# Redesigning a nanobody against a molybdenum cofactor synthesis domain protein

The surface covered by this nanobody consisted of a helical stretch near the target's C-terminus and the loops beside it, a mix of exposed leucines and charged side chains. The target was a molybdenum cofactor synthesis domain protein from Agaricomycetes incertae sedis. However plausible, the structures and binding effects described here were predicted, not measured.

Target sequence: MSFRVAVLTVSDTASKDARADKSGPLIRDLIQPHSFVVADSRIVPDNESVVKAVVATWCSSGNIDWIITTGGTGFGEHDRTPEAIKALLEREAPGLVHLLLSSSISHTPLAALSRPVAGSIGRTLVVTLPGSTKAVRENLTCLLESGILRLGQLIPDHSPRGVTVQ

Starting nanobody: QVQLQESGGGLVQAGGSLRLSCAASGTGDIKYVAGWYRQAPGKERELVAGITNVGITLYADSVKSRFTISRDNAKNTVYLQMNSLKPEDTAVYYCAAIPVYGPRDKYWGQGTQVTVSS

The two are predicted to dock like this:
């Protein structure tokens, strides 16, 4: 069974012109060799309430395993993706945040200013990525090739609940 | 064709230690996640520990702090160090691997018996 992914591009520019979204299509291309299926994708403006609504809808559907967001993770006035996602998370995954930040900082010290968030809402894993195609490629390749996302596949359907991907 | 071979099982007294090995072949340069499972008679197979290609680990609560999973990518081998063994650890131990690329097929070893006497 394929692992079902939803991709959310958070960008005022791309919400007005989908051709400006270079990161969403790149995410789709990067995950396909790892047997992930993009089940849905959306482009939304930099708006906390809109981000929360879309993410909550995907989580309540029960058929999305992983939500990947791109954009809205800096310190600009409209960079509200971390706040939107953090408000929804039931469990935080600080180890994933550490992995993403370590990867980003190894490429540029300015990545210390980014605000990635990761964790779970029910069965759905949520991970935020920066908006640039360079950062998306670097962070997502690191995450995918680490094997961390495949750890969840080790767990049988009726394993003890204390053994989960975190 | 990925093939996995476990070794290192045996009989040990409670409180003792064993080190299991899982040698992988047919992998080439394939990156994979590995796990150790165990199955006691009349019980379902359960995950004991998992390790990613880059050394990130997880453990079942029942073995946390007593068991350590590790890997040597140069030797293409995954290990399970089992300390402070208890009779309830008695089971057949299986190695499994899931490649990080391509289909999510899980490959299994044949199993190795671990018996802990009181």
């Amino acid at each position: 069974m394929s692992f079902r992914v939803a991709v959310l591009t958070v960008s005022d520019t791309a919400s007005k012109d989908a051709r400006a979204d270079k990161s969403g299509p790149l995410i789709r291309d990067l995950i396909q060799p790892h047997s992930f299926v993009v089940a849905d994708s959306r482009i939304v403006p930099d708006n906390e309430s809109v981000v929360k609504a879309v993410v909550a809808t995907w989580c309540s559907s029960g058929n999305i395993d992983w939500i990947i967001t791109t954009g809205g993770t800096g310190f600009g006035e409209h960079d509200r993706t971390p706040e939107a996602i953090k408000a929804l998370l039931e469990r935080e995954a600080p180890g994933l945040v550490h992995l993403l930040l370590s990867s980003s900082i190894s490429h540029t010290p300015l990545a210390a200013l980014s605000r990635p968030v990761a964790g779970s809402i029910g069965r759905t894993l949520v991970v935020t990525l920066p908006g640039s195609t360079k950062a998306v490629r670097e962070n997502l390749t690191c995450l995918l090739e680490s094997g961390i996302l495949r750890l969840g596949q080790l767990i049988p359907d009726h394993s003890p609940r204390g053994v989960t991907v975190q | 064709q990925v093939q996995l071979q476990e070794s290192g099982g045996g009989l040990v007294q409670a409180g003792g230690s064993l080190r299991l090995s899982c040698a992988a072949s047919g992998t080439g340069d394939i990156k994979y996640v590995a796990g150790w499972y165990r199955q006691a008679p009349g019980k379902e197979r359960e995950l004991v520990a998992g390790i990613t290609n880059v050394g990130i680990t997880l453990y079942a609560d029942s073995v946390k702090s007593r068991f350590t999973i590790s890997r040597d990518n140069a030797k293409n081998t995954v290990y399970l160090q089992m300390n402070s063994l208890k009779p309830e650890d008695t089971a057949v131990y299986y190695c499994a691997a899931i490649p990080v690329y391509g289909p999510r097929d899980k490959y299994w070893g044949q199993g190795t018996q671990v018996t802990v006497s009181s």

Initially, the nanobody's CDR1, CDR2 and framework gathered around target L151 and L154, while CDR3 reached across target R150 to the loop spanning P33 to S35. Each design was compared with its parent, the best design up to that point. Numbering is sequential along each chain, and residues belong to the nanobody unless assigned to the target.

1. The first design changed P to L at position 99, where the CDR3 backbone hydrogen-bonded to target R150. It ranked about level with the parent, which was kept. Leucine made the same bond, suggesting that this contact did not require the proline ring.

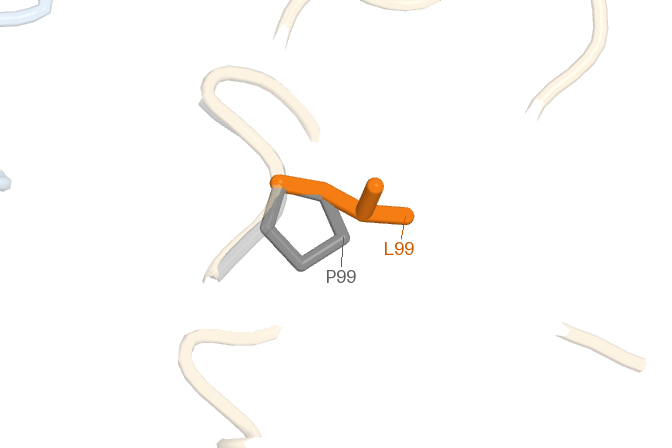
P to L at position 99, with the old side chain gray and the new one orange; target residues, blue in close-ups, are too distant to appear here. These views use one predicted model apiece and draw its polar contacts as dashes; only those that persist from model to model count as bonds in the text.

2. P to L at position 99 was next paired with R to N at position 104. The CDR3 arginine had lain against target F3, S35, R150 and Q153, hydrogen-bonding to S35 and Q153. Predicted affinity was essentially unchanged, and neither substitution was retained. N104 only grazed the target, and G102 lost its backbone bond to target R150. Relief of repulsion between the two arginines may have offset these losses.

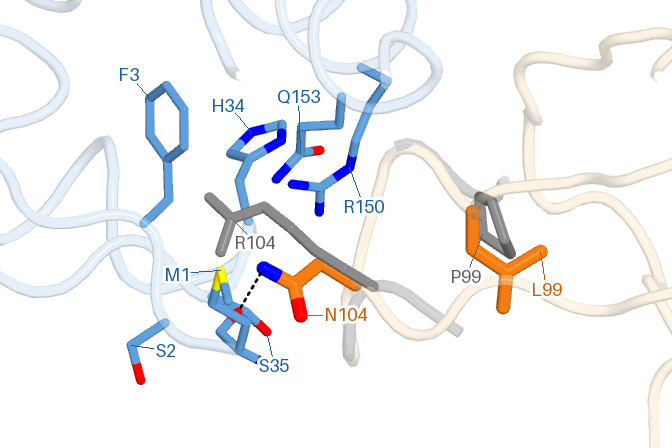
R to N at position 104 and P to L at position 99, with target F3, S35, R150 and Q153.

3. This design changed G to E at position 35 in CDR1 and I to E at position 98 in CDR3. The glycine had skimmed target L154, and the isoleucine had rested on target Q153 and L154. The ranking hardly moved, so the parent stayed. E98 formed a salt bridge with target R150, but V33 and Y37 lost their hold on target L154, perhaps cancelling the benefit.

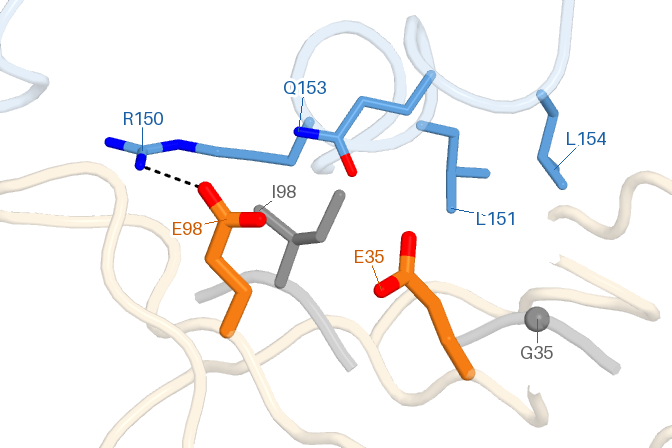
I to E at position 98 and G to E at position 35, with target R150, L151, Q153 and L154.

4. Four substitutions came together: V to N at position 54, I to L at position 98, V to D at position 100 and P to K at position 103. V54 had touched target S146, and I98 target Q153 and L154. The V100 backbone had bonded to target H34 and R150, while P103 made little contact. The design ranked worse and was dropped. Although K103 gained a backbone bond to target R150, D100 lost the valine's bonds and Y101 shifted away from target E145. CDR3 seemed to have settled less favorably, though no single substitution could be blamed.

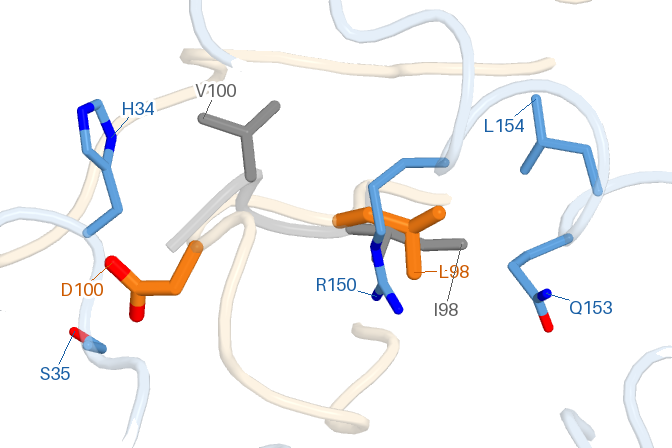
V to D at position 100 and I to L at position 98, with the parent overlaid on the new pose beside target H34, R150 and L154.

5. CDR2 received I to V at position 56 and Y to F at position 59, and CDR3 received V to A at position 100 and Y to P at position 101. I56 had contacted target I148, and Y59 had brushed target V163. Next to the backbone bonds of V100, Y101 had covered target P33, H34 and E145. This was a far poorer predicted binder and was discarded. It could not be placed reliably on the target, so contacts offered no explanation, although proline may have distorted CDR3.

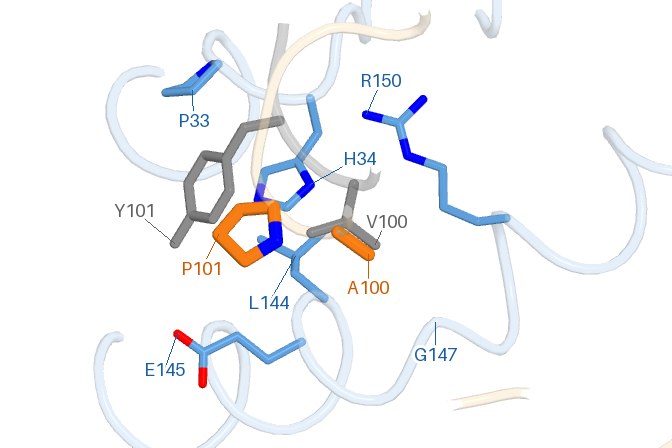
Y to P at position 101 and V to A at position 100, with target P33, H34, E145 and R150.

6. The next design changed T to S at position 52 and Y to L at position 101. T52, in CDR2, had hydrogen-bonded to the target's S146 backbone and touched its G147 and L151; Y101 had hydrogen-bonded to target E145. Predicted affinity rose, and this design became the parent. S52 made only faint contact, while L101 nestled against target H34 and L144. V100 gained packing on target E145 and G147, and I56 on target L151, although several CDR3 hydrogen bonds disappeared. Closer nonpolar packing may have outweighed those bonds, but the two substitutions were not tested separately.

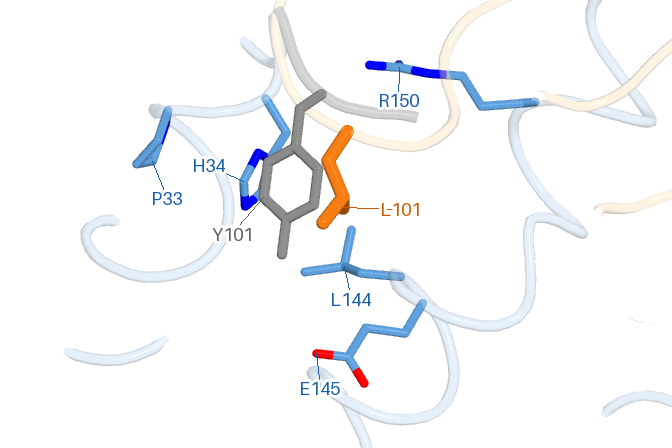
Y to L at position 101, with target P33, H34, L144 and E145.

7. This design combined G to N at position 35, G to H at position 50, N to E at position 53 and L to F at position 101. Both glycines had lain at the edge of target L154, N53 had hydrogen-bonded to the backbone of target E145, and L101 had met target H34 and L144. It ranked far worse and was set aside. No dependable pose emerged. Crowding at the former glycines and repulsion between E53 and target E145 were possible but unproven causes.

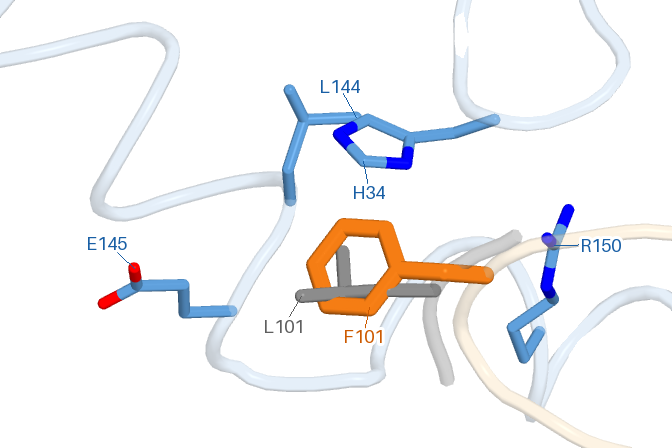
L to F at position 101, overlaid on the parent's pose beside target H34, L144, E145 and R150.

8. A single substitution changed Y to S at position 59. In the parent, this tyrosine had leaned on target Q166 and formed a backbone-to-backbone hydrogen bond with target T164, in the C-terminal tail. Predicted affinity stayed about the same, and tyrosine was retained. Serine preserved the bond without the packing, which suggested that the ring contributed little.

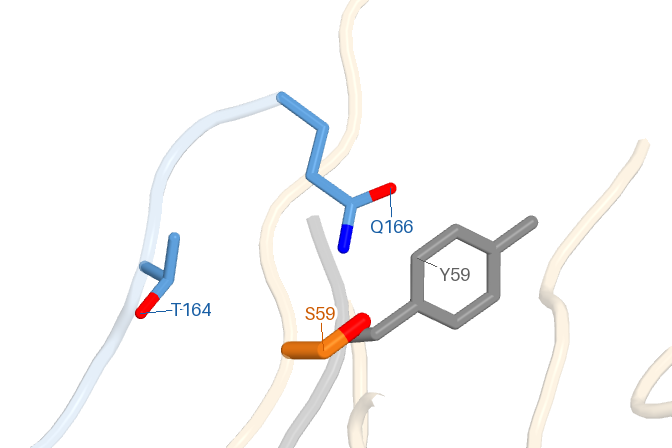
Y to S at position 59, with target T164 and Q166.

9. N to K at position 53 replaced the CDR2 asparagine that bonded to the backbone of target E145. The substitution was predicted to destabilize the complex and was not kept. Lysine lost that bond and merely brushed target S146, forming no salt bridge with the nearby glutamate. A short amide probably suited this backbone contact better than a long, charged side chain.

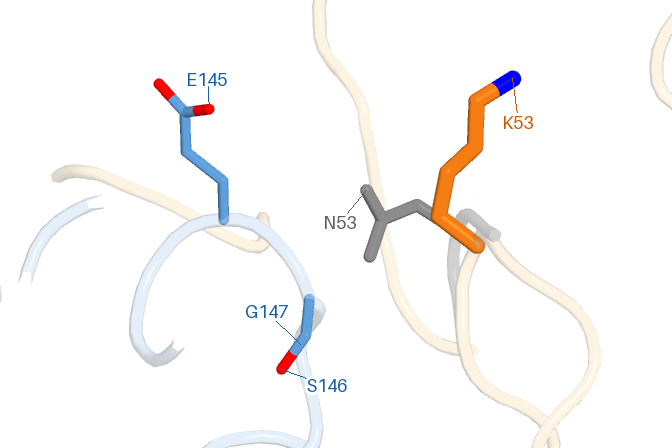
N to K at position 53, with target E145, S146 and G147.

10. R to N at position 104 returned, this time alone. In the current parent, the arginine had contacted target S2, S35 and Q153, with hydrogen bonds to target M1 and S35. The design ranked better and became the parent. N104 kept the backbone bond to target S35, added a side-chain bond to it, and fitted against target S35 and R150. A compact, neutral residue probably sat more comfortably beside the target's arginine. Design 2 had shown no such gain, but it had a different parent and also carried L99, so context evidently mattered.

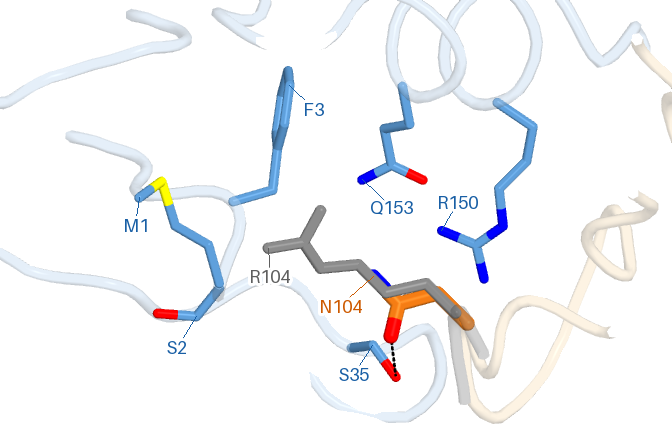
R to N at position 104, with target M1, S2, S35, R150 and Q153.

11. L to F at position 58 was combined with P to L at position 103. L58, in CDR2, had sat among target L151, V163 and V165, whereas P103 scarcely reached the target. Predicted affinity fell, and the parent stayed. F58 lay against target I155 and T164 instead, and L103 remained peripheral. Framework D61 lost its contacts with target G162, and N104 its side-chain bond to target S35. The larger ring may have displaced the target's tail, though removing proline could also have unsettled CDR3.

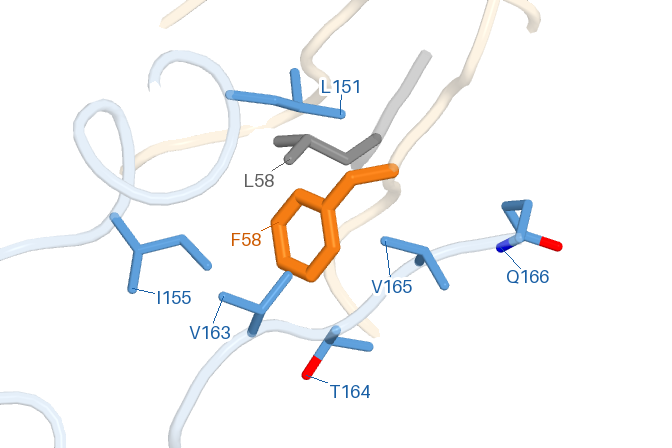
L to F at position 58, with target L151, I155, V163, T164 and V165.

12. Two CDR2 substitutions followed: N to W at position 53 and L to Q at position 58. The asparagine had bonded to target E145, and the leucine had bridged target L151 and the tail valines. Predicted affinity was far lower, and both were rejected. W53 made a backbone bond with target S146, and Q58 bonded to the backbone of target L151, but T57 and Y59 lost their backbone pairing with the tail. The new bonds apparently could not make up for the lost hydrophobic packing and tail contacts.

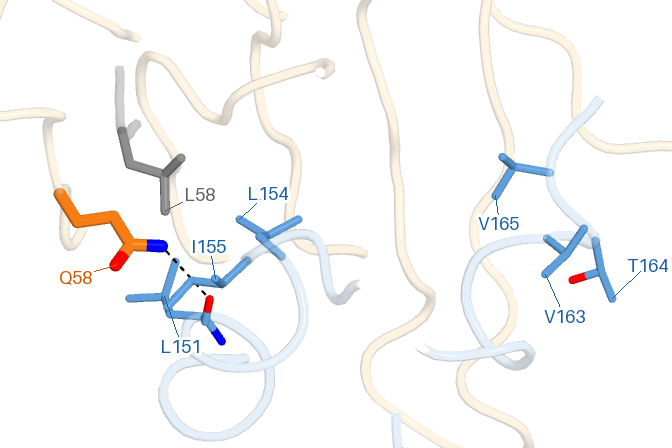
L to Q at position 58, with target L151, I155, V163 and V165.

13. This design changed L to I at position 58, V to G at position 100, G to R at position 102 and P to L at position 103. L58 had occupied its hydrophobic patch, V100 had covered target E145 and G147, and the G102 backbone had bonded to target H34 and R150; P103 was marginal. The result was a far poorer predicted binder, leaving the parent in place. Without a trustworthy pose the cause remained uncertain, but R102 would have brought bulk and positive charge close to target R150.

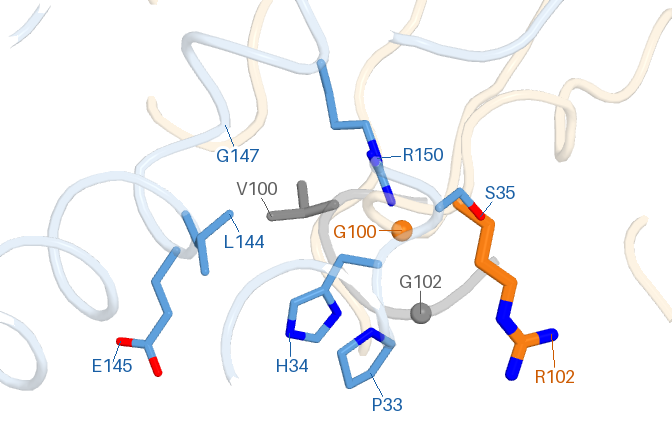
G to R at position 102 and V to G at position 100, overlaid on the parent's pose beside target H34, E145 and R150.

14. The substitutions here were I to K at position 30, A to G at position 34, V to L at position 54 and N to I at position 104. In CDR1, I30 had made no lasting contact and A34 had only grazed target L154. V54 had lightly touched target S146, and N104 had bonded to target S35. Predicted affinity was higher, and all four were carried forward. L54 packed against target S146, while I104 kept the backbone bond to target S35 and lay on target S35, R150 and Q153. K30 and G34 made no steady contact. L58 gained target I155, although V33 and Y37 lost some contacts. Added packing at positions 54 and 104 plausibly helped, but neither effect was isolated.

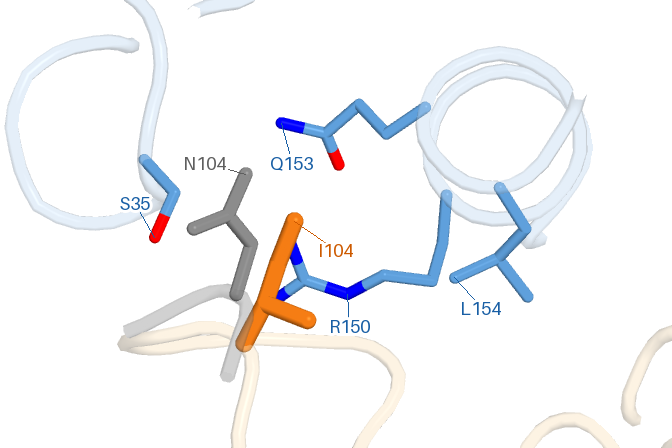
N to I at position 104, with target S35, R150, Q153 and L154.

15. This design changed S to I at position 52, L to N at position 54, L to I at position 101 and G to W at position 102. S52 had bonded to target S146, which L54 also touched. L101 had contacted target H34, L144 and E145, and G102 had bonded to target H34 and R150. The design ranked far worse and was not adopted. No reliable pose was available to explain this, although tryptophan may not have fitted where glycine had brought the backbone close to the target.

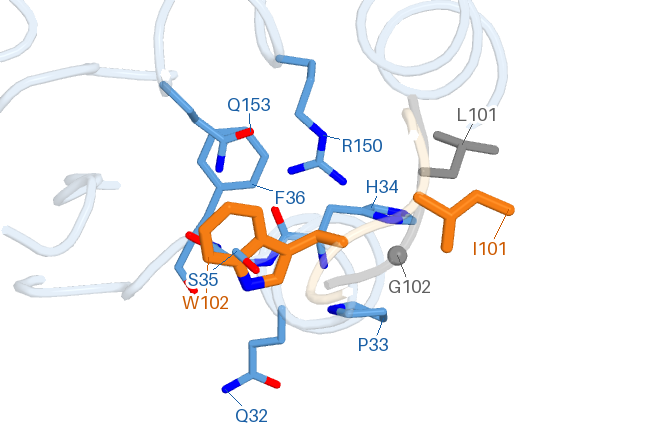
G to W at position 102 and L to I at position 101, overlaid on the parent's pose beside target P33, H34, S35 and R150.

Design 14 was the best overall, a far better predicted binder than the starting nanobody, with a confidently modelled interface. It carried S52 and L101 from design 6, together with K30, G34, L54 and I104.

Final nanobody: QVQLQESGGGLVQAGGSLRLSCAASGTGDKKYVGGWYRQAPGKERELVAGISNLGITLYADSVKSRFTISRDNAKNTVYLQMNSLKPEDTAVYYCAAIPVLGPIDKYWGQGTQVTVSS

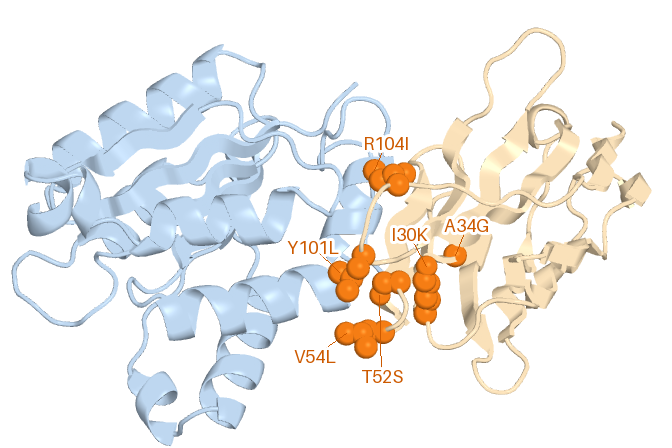
The whole final complex, with the target pale blue, the nanobody pale orange and side chains that differ from the start as orange spheres.

Against this target, the predictions favored nonpolar packing supported by backbone hydrogen bonds. In CDR2, that meant a small residue at position 52, asparagine at 53 to reach the target's E145 backbone, and leucine at 54 against target S146. Aliphatic I56 and L58 covered target I148, L151 and I155, while position 59 paired with the target's tail through its backbone and tolerated losing its ring. In CDR3, the backbones at positions 99, 100 and 102 held target R150. The preferred side chains there were valine at 100, leucine at 101 against target H34 and L144, glycine at 102, and an uncharged residue at 104 beside target S35 and R150.

The predictions disfavored lysine at position 53, the only setback traced to a single substitution. Every design that replaced L58, V100, G102 or P103 also ranked worse, though always with other substitutions present. With that caveat, they argued against aromatic or polar residues at position 58, bulk at 102, and changes likely to pull the CDR3 backbone away from target R150.